Swapping side chains on an antibody against a fibronectin type-III domain protein

Our target is a fibronectin type-III domain-containing protein from Flavobacteriaceae.

Here is its sequence: MKRWILCLSLLCFSCDDITEVEDISEETLVVLAPVNDAVVITNNLTFTWEGVEAAETYHLQIATPNFASAVQIVKDTTLNTTSFATTLNNNSYQWRVRAEKSGYHTTYTTQNFRVEE

And here is the starting antibody Fv: VH: DVQLQESGPSLVKPSQTLSLTCSVTGDSVTNNQWSWIRKFPGNRLEYMGFVNQDGSTIYNPSLKSRISITRDTSKNQYYLDLNSVTTEDTATYYCANTLYGYWGQGTLVTVSA VL: DIVLTQSPATLSVTPGNSVSLSCRASQSVEVLLHWYQQKSHESPRLLIKYASRRESGIPSRFSGSGSGTDFTLSINSVETEDFGMYFCQQMLYQPETFGGGTKLEIK

Predicted structure:
């Protein structure tokens, strides 16, 4: 009786259906460049950050002039890597990135920068 | 493990187009940035350009409109086309991702009549 | 373009001694600088990323330091397998650029 109940549980809706996902929400994403208040001297620049060990993806956004009063969200992309290069017009910007895994995410790490080619 | 391998001709005549292929294994060609870098005689390295995750490209201005970098997601390959070559384009060509230190073994291309 | 000036161009050393290789950038590249080793007939091998982060599998005798414009690669107690070319590379500004290299050779 006890053995059949356990086998039935395993065959139908066993405890093996429970998957634990690592919660990364308390991890901090560290950005590398451009740093806060950077003045970038070319229109072609690379956004780089340190990886979060358990992360599956990173969500990168770039706004002008900033997210709170955005005239435009110029980039909004999900990446498997810790770097993204793009071309931007001369302007003031804010960029932010967070790590993501299975519905969990870090807070955004956000930087101001300006492009002056 | 990510591995990159260059293939293509070792000899190209002046004024022709140099065409190289990079075969990528261990990652999808859409999941990363993929670049072409060349090493001239005398050990000078030049970053030629790359294709982004979204398929956009950024090229070294020194190559102007001569360069094209493309990819084929079904073959998991990306390509270099360099038009109107001269003997000054003689170099060892690498496919690479320099952020993660992925490099092919390099292929020497000689531009000679 | 950002110019990276490596010095010395050639460094002769007896195995067991320590050395420092210099890379100087024409403008600040923050910490976005990598160090590579390249031996004859081999592809470049990433040693140090982001100025100071030793890549997995690289011996602890290799270390990097610096930020902004002045960067140093240090090799403690050089071994015979360390002889070859060393390059720095910046990746903050496009196009990415490389230093001219330092050849490390046996004295």
């Amino acid at each position: 009786m006890k053995r059949w109940i356990l086998c039935l549980s395993l065959l139908c809706f066993s405890c093996d259906d429970i998957t634990e996902v690592e919660d990364i929400s308390e991890e901090t994403l560290v950005v590398l460049a451009p740093v806060n208040d950077a003045v970038v001297i070319t229109n072609n620049l690379t956004f780089t950050w340190e990886g979060v060990e358990a992360a599956e993806t990173y969500h990168l956004q770039i706004a002008t002039p900033n997210f709170a009063s955005a005239v435009q969200i110029v980039k909004d992309t999900t990446l498997n890597t810790t770097s993204f290069a793009t071309t931007l017009n001369n302007n003031s910007y804010q960029w932010r990135v967070r790590a993501e895994k299975s519905g969990y995410h870090t807070t955004y790490t956000t930087q101001n920068f300006r492009v002056e080619e | 493990d990510v591995q990159l391998q260059e293939s293509g001709p070792s000899l190209v005549k002046p004024s022709q187009t140099l065409s190289l292929t990079c075969s990528v294994t261990g990652d999808s060609v859409t999941n990363n940035q993929w670049s072409w870098i060349r090493k001239f005689p005398g050990n000078r390295l030049e970053y030629m350009g790359f294709v982004n995750q979204d398929g956009s490209t950024i090229y070294n201005p020194s190559l102007k409109s001569r360069i094209s970098i493309t990819r084929d997601t079904s073959k998991n390959q990306y390509y270099l086309d360099l038009n109107s070559v001269t003997t000054e384009d003689t170099a060892t060509y690498y496919c690479a991702n320099t952020l993660y230190g992925y490099w092919g073994q390099g292929t020497l291309v000689t531009v000679s009549a | 373009d950002i110019v990276l000036t490596q010095s010395p161009a050639t460094l002769s050393v007896t195995p067991g001694n320590s050395v420092s290789l210099s890379c100087r950038a024409s403008q600040s590249v923050e910490v976005l600088l990598h160090w590579y080793q390249q031996k004859s007939h081999e592809s470049p091998r990433l040693l140090i990323k982001y100025a100071s982060r030793r890549e997995s599998g690289i011996p602890s005798r290799f270390s990097g330091s610096g930020s902004g414009t002045d960067f140093t690669l240090s090799i403690n107690s050089v071994e015979t397998e360390d002889f070859g070319m060393y390059f720095c590379q910046q990746m903050l500004y496009q196009p990415e650029t490389f230093g001219g290299g330092t050849k490390l050779e046996i004295k």

Every structure and binding effect I describe is a computed prediction, and nothing has been measured.

We begin in VH, numbering sequentially along each chain, with N to T at position 32. This CDR-H1 asparagine rests against target T81. For this swap, the model expects binding to hold. Threonine touches the same residue, although VH Y100 loses a hydrogen bond to the backbone of target T82. Either small polar side chain seems adequate, and we keep asparagine.

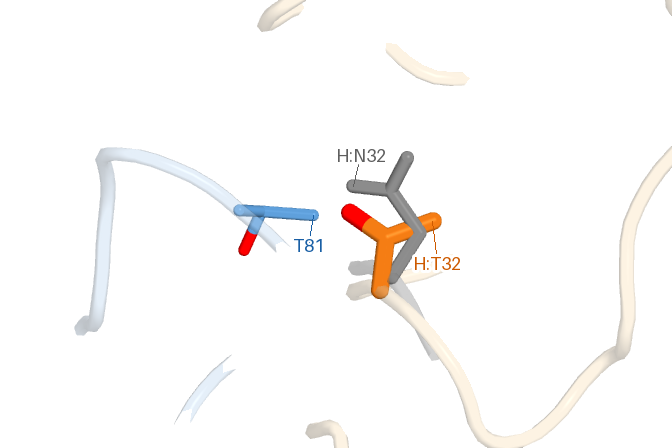
VH N to T at position 32 beside target T81, with the old side chain gray, the new one orange and the target blue. The close-ups each come from a single predicted structure, whose polar contacts are dashed; the text follows the consensus of the predictions, so the two can differ.

Next is Q to N at VH position 53, in CDR-H2. The glutamine touches target L79 and hydrogen-bonds to T81 and the S83 backbone. Taken alone, this variant may well bind as tightly as the starting design, the prediction says. Asparagine keeps only the L79 contact, but hydrogen bonds appear from VH Q33 and VL M91 to the target, perhaps compensating. Glutamine stays.

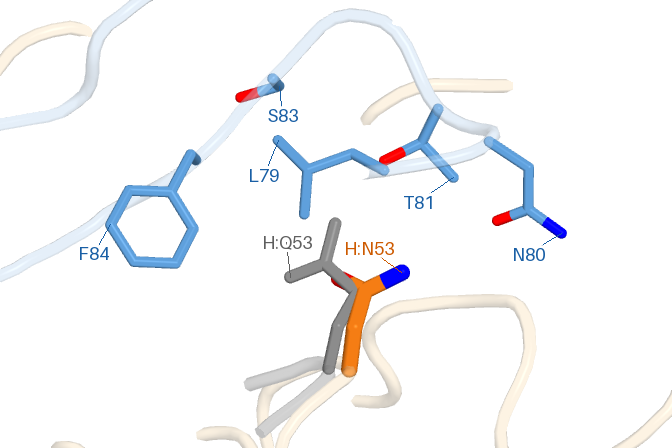
VH Q to N at position 53, with target L79, T81 and S83.

Over in VL, we try Y to F at position 50, where the CDR-L2 tyrosine lies against target L32 and T48. Versus the starting design, this variant is predicted to be an equally good binder. Phenylalanine keeps both contacts, suggesting that the hydroxyl adds little. We don't adopt the swap.

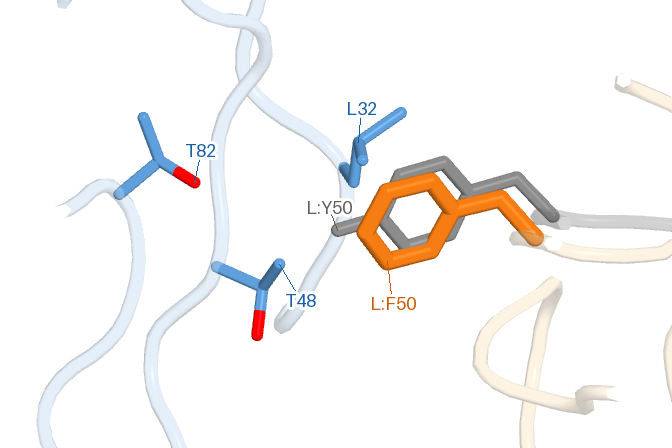
VL Y to F at position 50, with target L32, T48 and T82.

What about Y to W at position 50, replacing that same VL ring? If I had to sum up the prediction in a word, it'd be neutral. Tryptophan also meets target L32 and T48, so its larger ring apparently finds nothing extra. We stay with tyrosine.

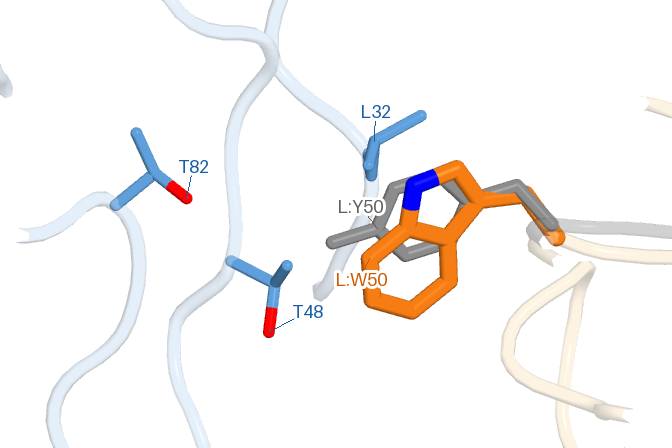
VL Y to W at position 50, with target L32, T48 and T82.

Now come three VH swaps together: N to Q at position 52, I to T at position 58, and L to F at position 99. Beforehand, N52 touches target F84 and hydrogen-bonds to the A85 backbone, I58 meets target A85 and T86, and L99, in CDR-H3, meets target S83. The modelled interface after these swaps is plausibly far more stable, and we carry all three forward.

VH Q52 keeps the asparagine's contacts, T58 trades its packing for a hydrogen bond to target N44, and F99 spreads across target T46, T48 and S83. This step alone can't tell us which change matters.

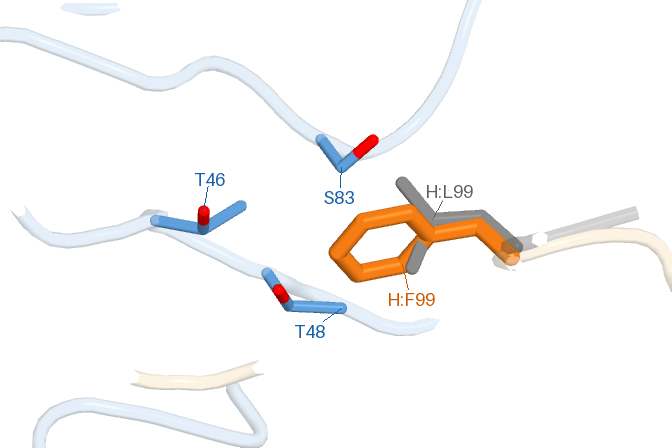
VH L to F at position 99, with target T46, T48 and S83.

On that background, we combine F to H at VH position 50, L to M at VL position 32, and Y to T at VL position 50. The phenylalanine covers target A85, the leucine and tyrosine share target L32 and T48, and the leucine also reaches A33. For this trio, the model expects binding to fall sharply, so we drop it. There is no reliable bound structure to inspect. Replacing two hydrophobic rings with smaller, more polar groups may cost packing, but I can't single out one swap.

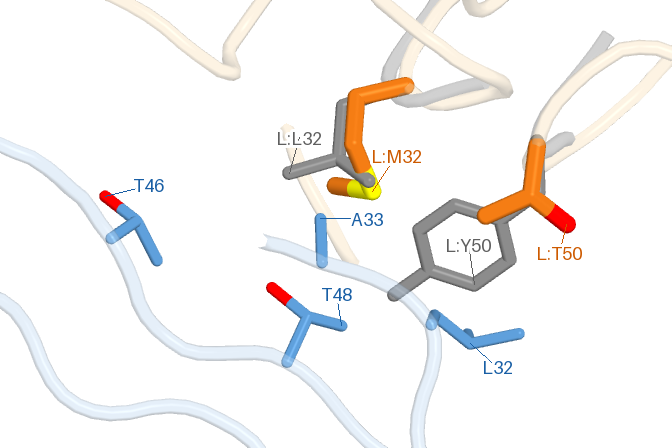
VL L to M at position 32 and Y to T at position 50, with target L32, A33 and T48.

The next step joins N to D at VH position 32, Q to P at VH position 53, and L to D at VL position 92. The asparagine grazes target T81, the glutamine touches L79 and hydrogen-bonds to T81, and the leucine pairs backbone to backbone with target T46. Taken as a set, these may well bind far less tightly than the best design so far, by the model's estimate. It can't place the antibody with confidence. Two new charges near uncharged target residues could be costly, as could proline's constraint on the loop. We keep none of them.

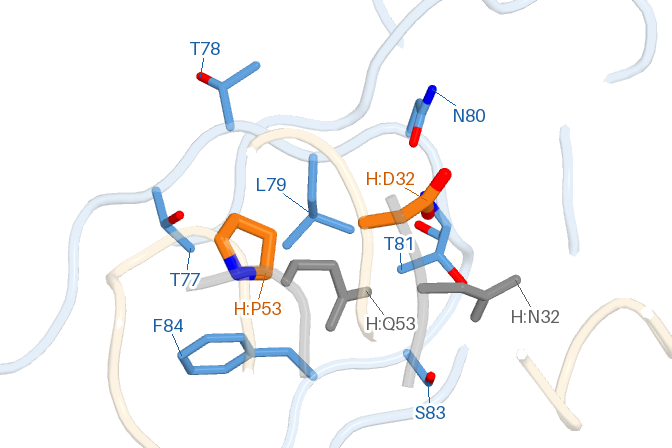
VH Q to P at position 53 and N to D at position 32, with target L79, N80 and T81.

In CDR-L3, we try Y to D at VL position 93, whose ring lies along target V40, I41 and T42. Versus the best design so far, this is probably an equally good binder, as computed. Aspartate touches only T42 but hydrogen-bonds to it, which may offset the lost packing. Tyrosine remains.

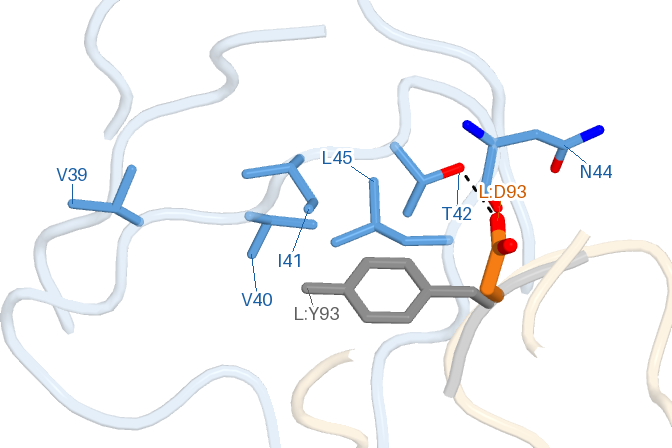
VL Y to D at position 93, with target V40, I41 and T42.

Now we take F to L at VH position 99, removing the ring that spans target T46, T48 and S83. In a word, the prediction is better, and this becomes the best design so far. Leucine touches only S83. Meanwhile VH Q53 gives up target T81 and hydrogen-bonds to both the side chain and backbone of N80, an arrangement the smaller residue may permit.

Notice that only VH Q52 and T58 now differ from the start, so the earlier gain appears to belong to one or both. The bond from T58 to target N44 vanishes here, so it seems dispensable.

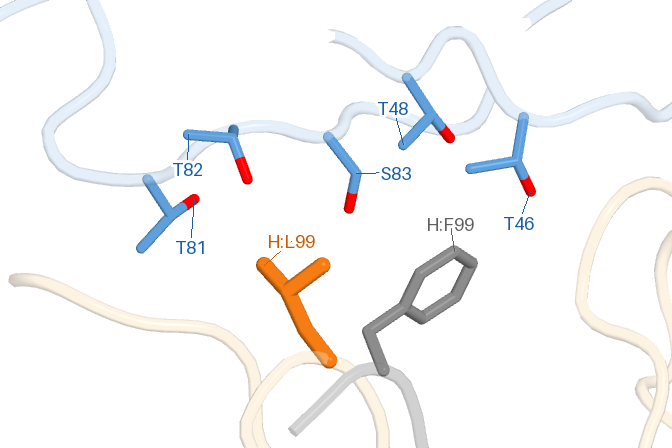
VH F to L at position 99, with target T46, T48 and S83.

We turn to E to Q at VL position 30. This CDR-L1 glutamate lies along target A33, P34 and V35 and hydrogen-bonds to the V35 backbone. The predicted interface after the swap is plausibly more stable, and we keep it. Glutamine retains A33, V35 and the backbone bond. With no contact gained, my inference is that this nonpolar loop prefers a neutral neighbour.

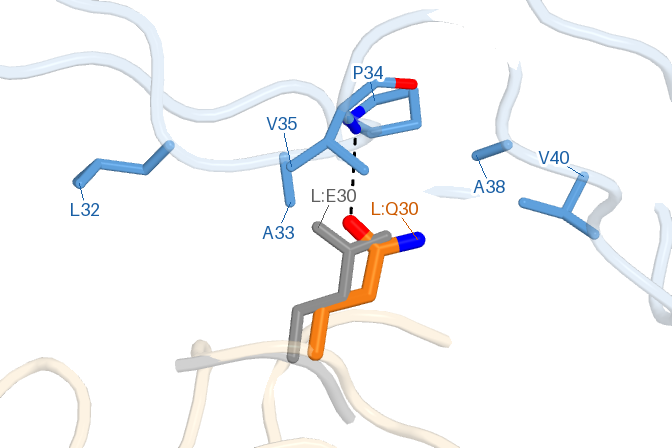
VL E to Q at position 30, with target A33, P34 and V35.

Next is Q to T at VL position 94. The glutamine leans on target N44, pairs with its backbone, and hydrogen-bonds to T46. Here the model expects binding to fall. Threonine preserves only the backbone pairing, and VL M91 also loses its bond to target T46. The shorter side chain probably lacks the reach, so glutamine stays.

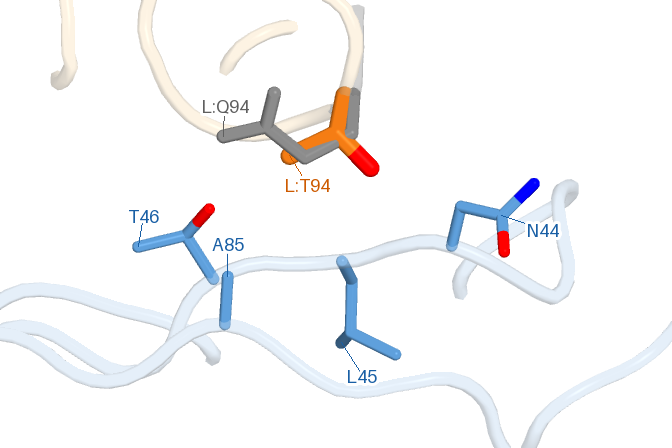
VL Q to T at position 94, with target N44, L45 and T46.

Then we try Q to V at VL position 30, where glutamine touches target A33 and V35 and bonds to the latter's backbone. On its own, this variant may well bind less tightly than the best design so far, the model suggests. Valine only brushes target L32, A33 and V35, and the hydrogen bond is gone. Neutrality evidently isn't enough without length and a polar tip, and we keep glutamine.

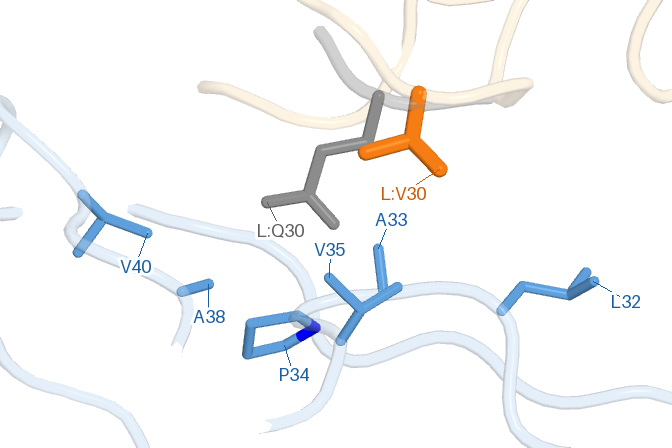
VL Q to V at position 30, with target L32, A33 and V35.

Back in VH, we combine Q to E at position 33, Q to N at position 52, and Y to E at position 100. Q33 skims target S83, Q52 touches target F84 and A85 and bonds to the A85 backbone, and Y100 sits on target T81. Versus the best design so far, this is predicted to be much the weaker binder, and we discard it. No dependable bound arrangement emerges. The added charges, the lost ring and the shorter amide could each contribute.

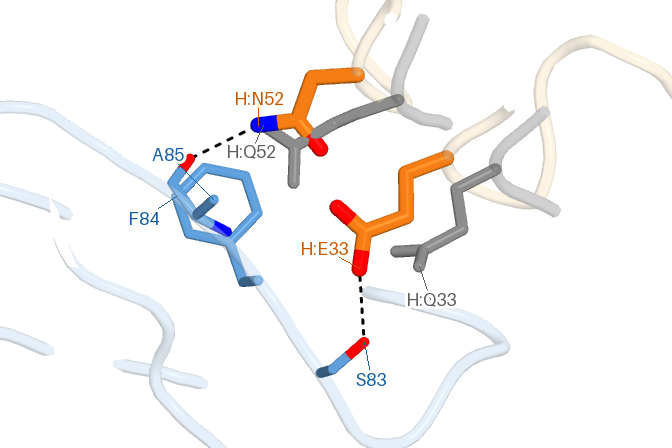
VH Q to N at position 52 and Q to E at position 33, with target S83, F84 and A85.

Now consider L to F at VH position 99 by itself, where leucine touches target S83. My word for this prediction is worse, and by a wide margin. Phenylalanine again adds target T46 and T48, while VH Q53 abandons target N80 for T81. That mirrors the reverse swap and suggests that the ring's extra contacts don't repay what it disturbs. Leucine stays.

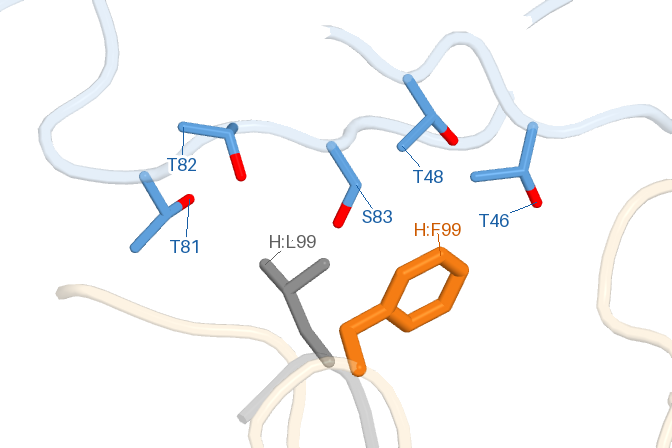
VH L to F at position 99, with target T46, T48, T81 and S83.

We follow with Q to L at VH position 53, where glutamine touches target L79 and hydrogen-bonds to the side chain and backbone of N80. The computed interface afterwards is plausibly far less stable, so we keep glutamine. Leucine rests on target N80 and T81, but its side chain can't form hydrogen bonds. Since asparagine is tolerated in the starting design, a polar amide seems to be what suits this spot.

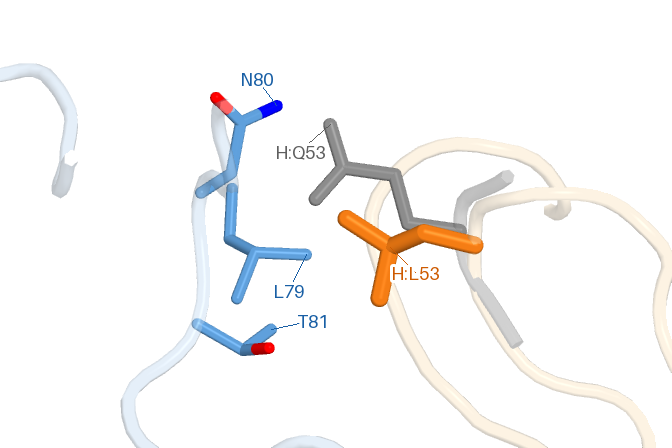
VH Q to L at position 53, with target L79, N80 and T81.

Next door is D to E at VH position 54, where aspartate just grazes target F84. For this swap, the model expects binding to hold. Glutamate makes the same glancing contact, so extra length seems to offer nothing, and aspartate stays.

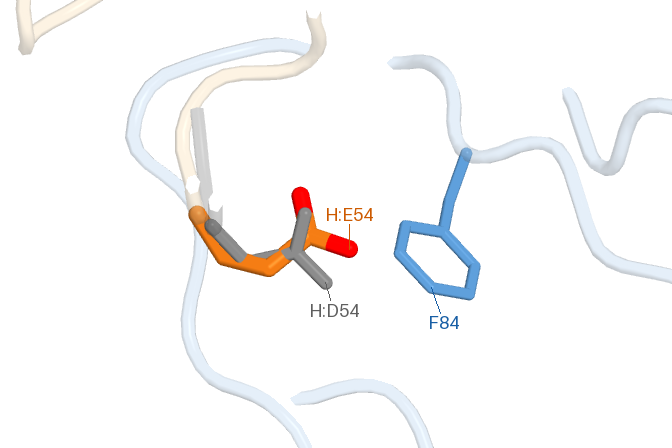
VH D to E at position 54, with target F84.

The best design overall carries N to Q at VH position 52, I to T at VH position 58, and E to Q at VL position 30. It is predicted to bind far better than the start, with a confidently modelled interface.

Here is its sequence: VH: DVQLQESGPSLVKPSQTLSLTCSVTGDSVTNNQWSWIRKFPGNRLEYMGFVQQDGSTTYNPSLKSRISITRDTSKNQYYLDLNSVTTEDTATYYCANTLYGYWGQGTLVTVSA VL: DIVLTQSPATLSVTPGNSVSLSCRASQSVQVLLHWYQQKSHESPRLLIKYASRRESGIPSRFSGSGSGTDFTLSINSVETEDFGMYFCQQMLYQPETFGGGTKLEIK

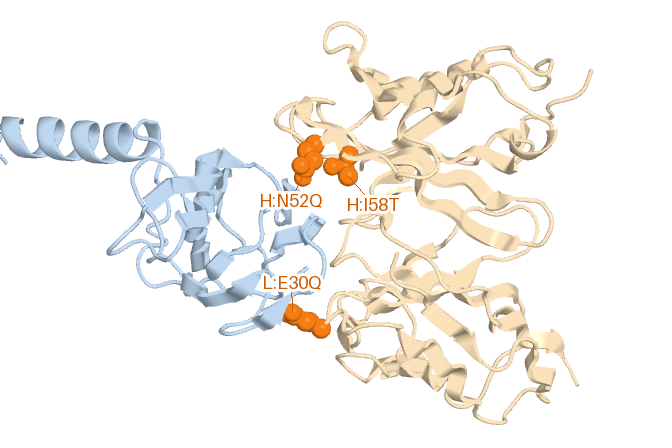
The whole final complex, with the target pale blue, the binder pale orange and the side chains that differ from the start as orange spheres.

So what does this target want? The predictions favor long, neutral side chains that can hydrogen-bond: glutamine at VH 53 for target N80, at VL 30 for the target V35 backbone, and at VL 94 for target N44 and T46. They also favor VH Q52, against target F84 and A85, together with VH T58, though those two swaps are never separated. At VH 99, they prefer leucine to the bulkier phenylalanine.

There is latitude at VL 50, where all three aromatic residues tried serve over target L32 and T48, and at VL 93, which accepts aspartate. The predictions argue against hydrophobic replacements at VH 53 or VL 30 and against threonine at VL 94. Less specifically, they discourage combinations that strip away hydrophobic rings or add several acidic groups against this largely uncharged surface.